# Fitting a nanobody to an acidic, partly oily surface

How can one binder satisfy both exposed hydrophobic side chains, which favor burial, and nearby carboxylates, which need water or polar partners? That is the problem at this largely helical site on bacterial D-alanine--poly(phosphoribitol) ligase subunit 2. All structures and outcomes here are computed, not measured, and real binding may differ.

Target: METLLKILAELRPDVDFEENKELVDSGELDSFDIVSLVGELCEAYEIQIGAEDIIPENFNSVEAIMALVKRLQED

Starting nanobody: QVQLQESGGGLVQAGDSLRLSCAASGRTSNIRVMGWFRQAPGKEREFVAASGYISFYDDSVKGRFTISRNNAKNTVYLQMNSLKPEDTAVYYCVARARVRPRGSGPSPLVDYWGQGTQVTVSS

Predicted complex (target, then binder):
């Protein structure tokens, strides 16, 4: 969790990630942000994120992003 | 700290192909992601494709456009096949890079943009 919050703050310091539960659906994060985030997550957590994982349900909140990471770490 | 130079735009007919190039210079080791946006007259700039750990495409271009990267040359390419008049726009290269990659505190990501290259697709 601490690592994820640091990644998010470095990507978009202007966004309140803990308050927003519609990060993708509201347009607060765009597709370029998501590609950037995916790269940082894959490097930091040593996981592989594929295009099939890039759906709004996985990125709309910090909790959703962390759940995606944990699920991919179990593979 | 990062400069981007686009090339390869032009005027083509519907169904044609074009290949855009974007060469990065400066502090290129700090670049984390490169990609393309486009803006048609009277419209907002929209995402086209990005190349980082994975490649990702807007639905409107998926299957027709391919992004690729030559890391040795710090160059990203956009192969645009089966072009449509709706693809007419100024295409902008973008690079997202770290400003202060290591040290105490956050190391934020900053976007650098090229000047754009015009792609015009006639019907």

Numbering runs sequentially along each chain, without an antibody scheme. Substitutions are always in the binder. Each candidate is made from, and compared with, the template: the best design so far.

## Candidate 1

Q: Could G35I, F56Y and S107N tighten the binder's hold?

A: No, a far looser hold is predicted, with no reliable pose. In the template, G35 (CDR1) grazes target F32, F56 (CDR2) lies against target S31, V35 and I54, and S107 (CDR3) makes a backbone hydrogen bond with target E10. Isoleucine may crowd F32, but no substitution can be singled out.

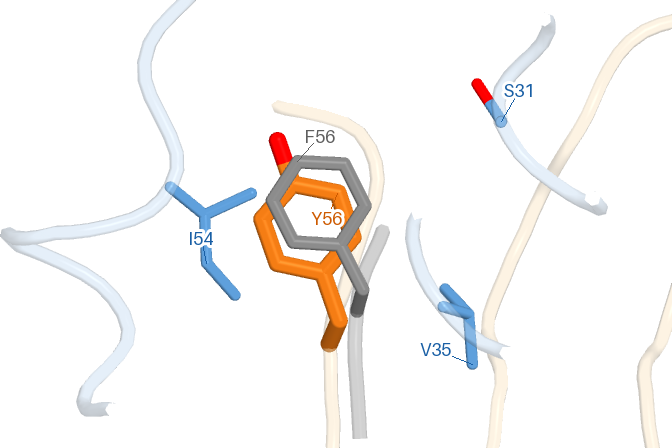
F56Y near target S31, V35 and I54, with the old side chain gray, the new one orange and target residues blue. Dashes in these pictures mark polar contacts in a single prediction; only those that persist from model to model count as bonds in the text.

## Candidate 2

Q: Does binding rise after F56Y alone?

A: No, predicted binding stays flat. Tyrosine keeps all of phenylalanine's partners, so its hydroxyl seems tolerated. Candidate 1's result therefore probably involves its other substitutions.

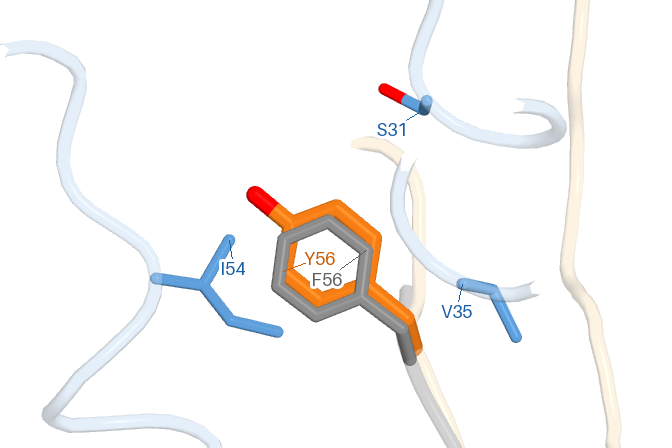
F56Y beside target S31, V35 and I54.

## Candidate 3

Q: Does P101I improve recognition of the target?

A: No, modelled recognition is essentially unaffected. Neither residue at this CDR3 position touches the target consistently, so the added hydrophobic surface has no evident partner.

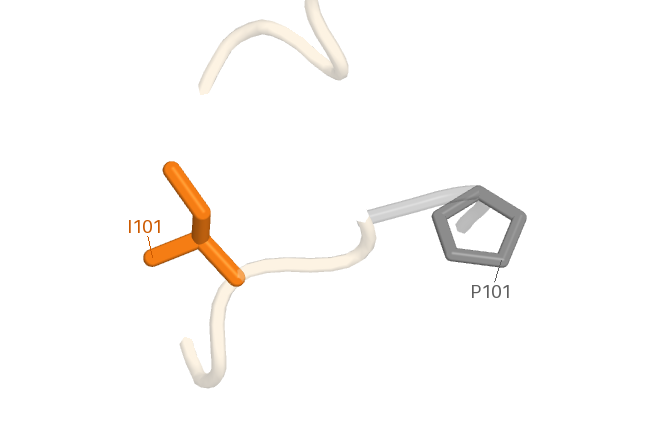
P101I, with the old binder overlaid on the new pose and no target residue near enough to draw.

## Candidate 4

Q: Can V33T, Y53A and P108V be regarded as beneficial?

A: Yes, they are predicted to help, and this becomes the template. In CDR1, T33 keeps valine's packing against target F32 and S36. In CDR2, A53 largely gives up tyrosine's contact with target G39 and C42. In CDR3, V108 only brushes target E10, as proline did. Nearby, binder S107 trades its backbone hydrogen bond with E10 for another hydrogen bond to it, and binder L109 now packs against E10. The credit cannot be divided.

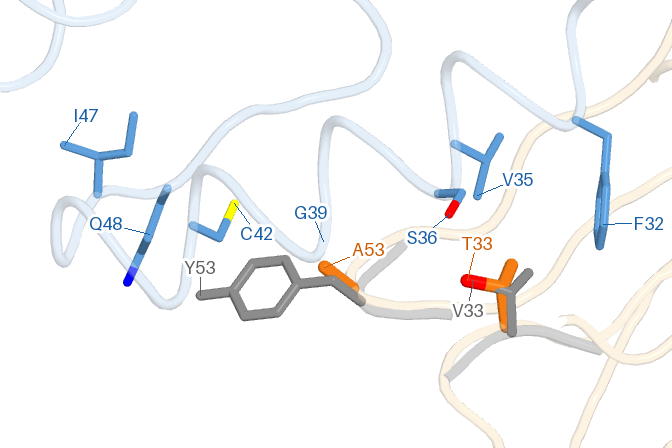
V33T and Y53A near target F32, S36, G39 and C42.

## Candidate 5

Q: Do G35R, G52R and A53G reduce affinity?

A: Yes, predicted affinity drops sharply, and no dependable pose emerges. The template's G35, G52 and A53 only skim target F32, V35 and G39/C42, respectively. Two long, charged arginines may not fit where glycines sat.

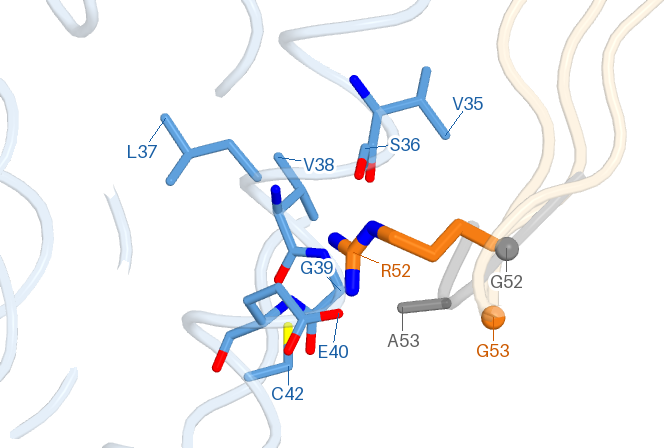
G52R and A53G overlaid on the template's pose, near target V35, G39 and C42.

## Candidate 6

Q: Is L109M worth making?

A: Not for binding; little change is expected. Methionine preserves leucine's backbone-to-backbone hydrogen bond with target E10 and its packing on target E10 and L11. It also reaches target E40, without evident reward.

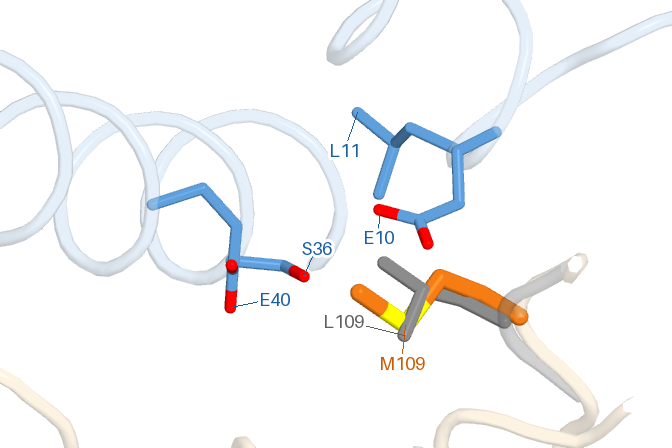
L109M beside target E10, L11 and E40.

## Candidate 7

Q: Could R32L give a tighter hold?

A: No, the computed hold is far looser. R32 in CDR1 forms salt bridges with target E40 and E43, whereas uncharged leucine scarcely reaches E40. Binder L109 also loses its backbone bond to target E10. This acidic patch appears to need a positive partner.

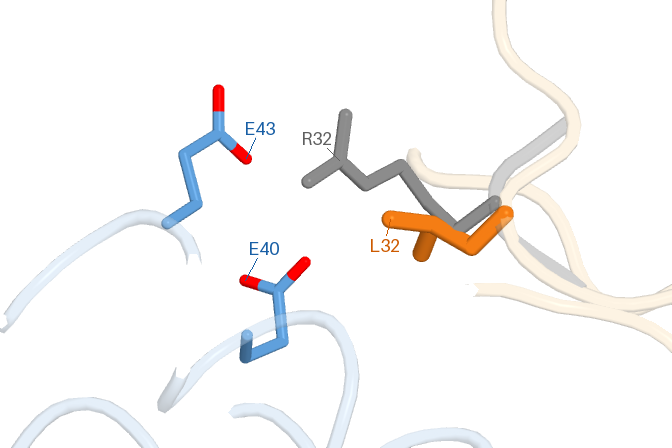
R32L near target E40 and E43.

## Candidate 8

Q: Does binding rise after I54L?

A: No, it is predicted to stay level. This CDR2 residue still touches target I54 and adds target G50, while binder A53 settles against target C42. Either isomer seems to suit this hydrophobic spot.

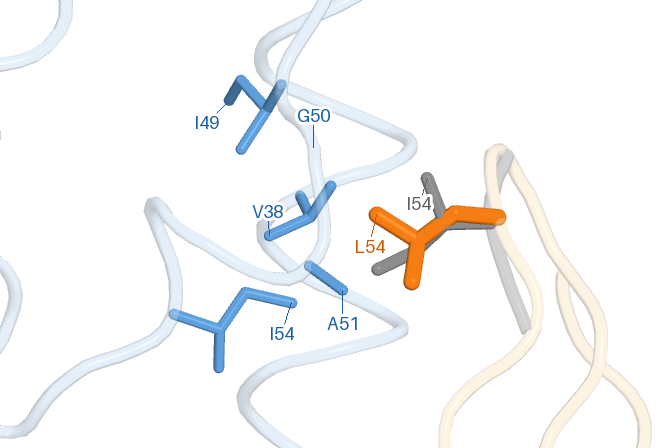
I54L near target V38, G50 and I54.

## Candidate 9

Q: Do F56L and L109N improve recognition?

A: No, predicted recognition worsens. L56 keeps target S31 and V35 but loses the ring's contact with target I54. N109 retains the backbone bond to target E10 and adds another hydrogen bond to its backbone, but stops packing on it. Reduced hydrophobic contact at either position could be responsible.

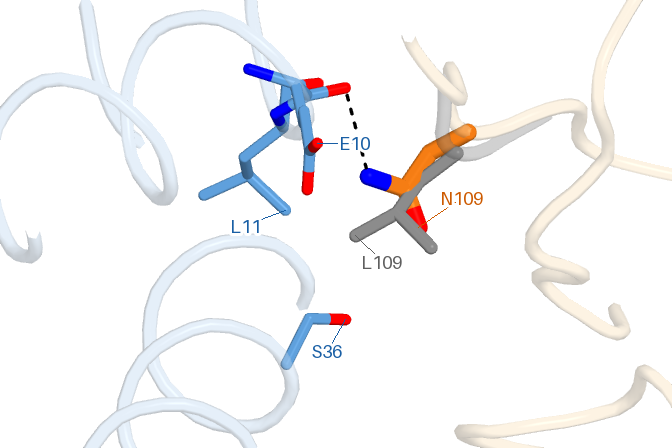
L109N beside target E10, L11 and S36.

## Candidate 10

Q: Can G52S be considered beneficial?

A: Yes, a benefit is predicted, making this the new template. Glycine hardly meets target V35; serine packs against it and hydrogen-bonds to its backbone. Binder A53 and I54 gain contact with target C42 and V38, respectively, though binder F56 loses target S31. A small hydroxyl-bearing side chain apparently fills this CDR2 gap well.

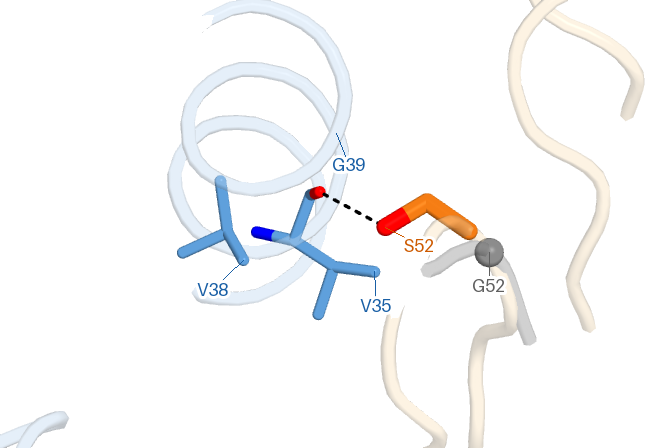
G52S near target V35, V38 and G39.

## Candidate 11

Q: Does S52I reduce affinity?

A: Yes, modelled affinity falls steeply. Isoleucine touches target V35 and V38 but cannot make serine's hydrogen bond. Binder T33, F47 and A53 lose packing on target S36, F32 and C42, respectively. Since glycine is tolerated without that bond, bulk probably contributes by wedging the surfaces apart.

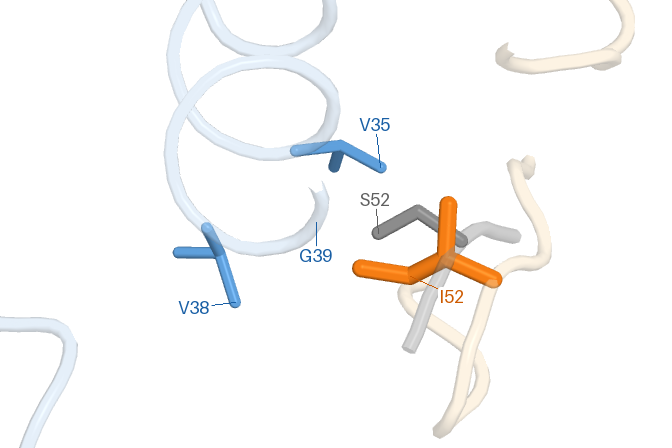
S52I near target V35, V38 and G39.

## Candidate 12

Q: Are R98Y and L109I worth making?

A: Probably not; binding is predicted to fall. R98 in CDR3 forms salt bridges with target E10 and E40, which tyrosine merely rests against. I109 keeps target L11 but loses both packing and the backbone bond with E10. Either loss could matter.

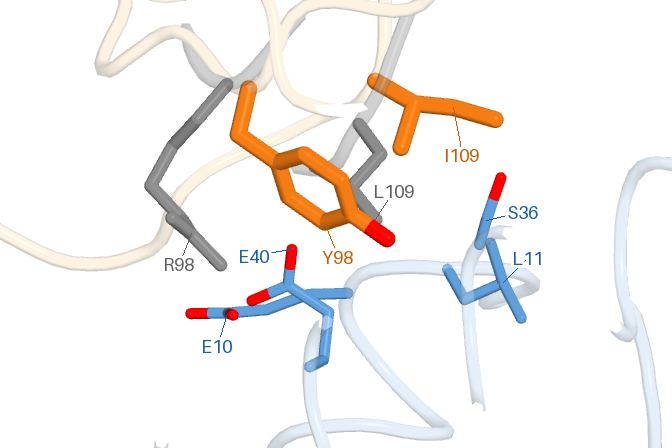
R98Y and L109I near target E10, L11 and E40.

## Candidate 13

Q: Could R32N, G35D and A50Y tighten the hold?

A: No, a much looser hold is expected, with no credible pose. N32 removes the charge facing target E40 and E43, and D35 introduces an acid near target F32. Y50 puts a large ring where CDR2's alanine already meets target F32 and V35. Each is a plausible liability.

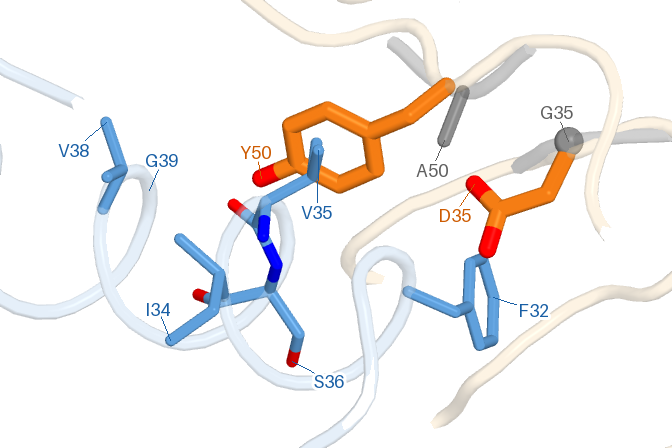
A50Y and G35D overlaid on the template's pose, near target F32 and V35.

## Candidate 14

Q: Does binding rise after R32N and L109N?

A: No, predicted binding falls. N32 hydrogen-bonds to target S36 and E40 in place of arginine's salt bridges. N109 keeps leucine's contacts and adds a hydrogen bond to target E10's backbone. Neutral hydrogen bonds may be poor replacements for charge pairing, though N109 could share the blame.

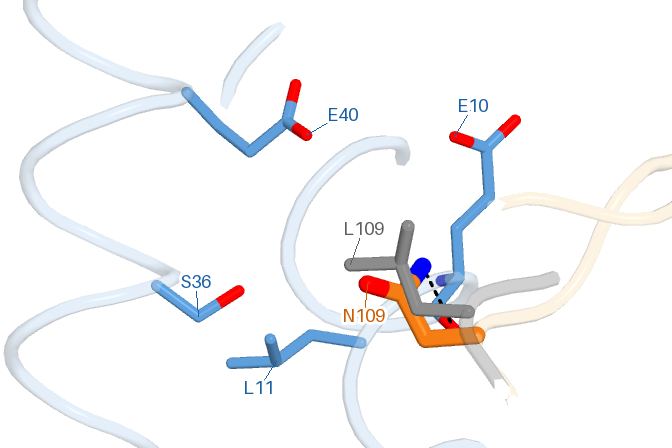
L109N near target E10, L11, S36 and E40.

## Candidate 15

Q: Do M34W and I54V improve recognition?

A: Yes, computed recognition improves, and both enter the template. W34 in CDR1 only grazes target F32, like methionine. V54 keeps target V38, G50 and A51 but lets go of target I54, while binder F56 regains target S31. These contacts do not clearly explain the gain.

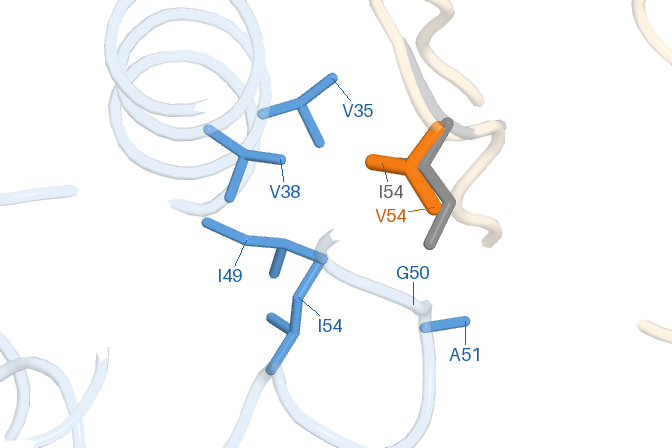
I54V near target V38, G50, A51 and I54.

## Candidate 16

Q: Can R32H, V54W and V94Y be regarded as beneficial?

A: No, they are predicted to be very detrimental, leaving no trustworthy pose. Histidine is shorter than the arginine bridging target E40 and E43, and mostly neutral. Large rings may also overfill the spaces where V54 meets target V38, G50 and A51, and where V94 (CDR3) meets target F32.

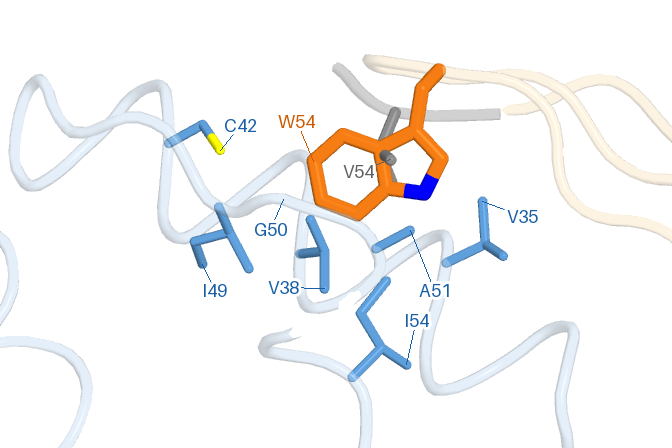
V54W near target V38, G50 and A51.

## Candidate 17

Q: Do F56Y, V94T and L109P reduce affinity?

A: Yes, expected affinity drops. Y56 keeps its partners, and T94 still touches target F32. P109, which lacks a backbone NH, loses the bond to target E10 and the packing on E10 and L11, meeting target P13 instead. Proline is the likeliest cause, though it is not tested alone.

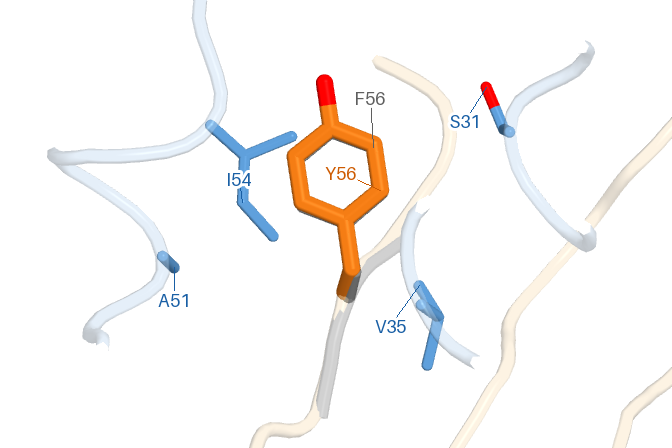
F56Y beside target S31, V35 and I54.

## Candidate 18

Q: Are S52T, V94I and R96V worth making?

A: Probably not; predicted binding falls drastically, without a convincing pose. R96 in CDR3 forms a salt bridge with target D33 and lies along target L11, F32 and S36. Valine offers neither that charge nor that reach. T52 and I94 also add bulk beside target V35 and F32, respectively, so the cause remains uncertain.

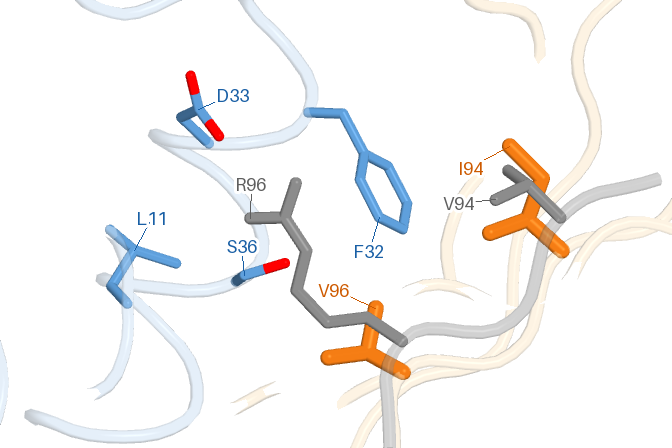
R96V and V94I near target L11, F32, D33 and S36.

## The resulting design

Candidate 15 is the best overall, carrying V33T, M34W, G52S, Y53A, I54V and P108V. It is predicted to bind far better than the starting nanobody, with a confidently modelled interface.

Sequence: QVQLQESGGGLVQAGDSLRLSCAASGRTSNIRTWGWFRQAPGKEREFVAASSAVSFYDDSVKGRFTISRNNAKNTVYLQMNSLKPEDTAVYYCVARARVRPRGSGPSVLVDYWGQGTQVTVSS

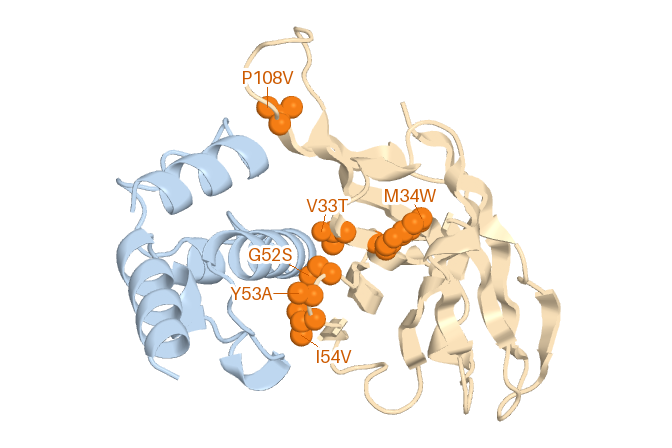
The final complex, with the target pale blue, the binder pale orange and side chains that differ from the start as orange spheres.

## What this target wants

The predictions favor a hydrophobic center flanked by positive charge. Binder T33, F37, F47, A50 and V94 surround target F32, while binder R32, R96 and R98 pair with target E40/E43, D33 and E10/E40, respectively. Only R32's importance is tested in isolation.

In CDR2, they favor serine at 52, bonded to target V35's backbone, alanine at 53, a modest aliphatic residue at 54 and an aromatic ring at 56. At binder 109, leucine or methionine preserves both the backbone bond to target E10 and packing on target L11.

They disfavor removing the interface arginines and adding bulk at 52. On weaker evidence from combined substitutions, they also disfavor replacing binder G35, large rings at 50, 54 or 94, and asparagine, isoleucine or proline at 109.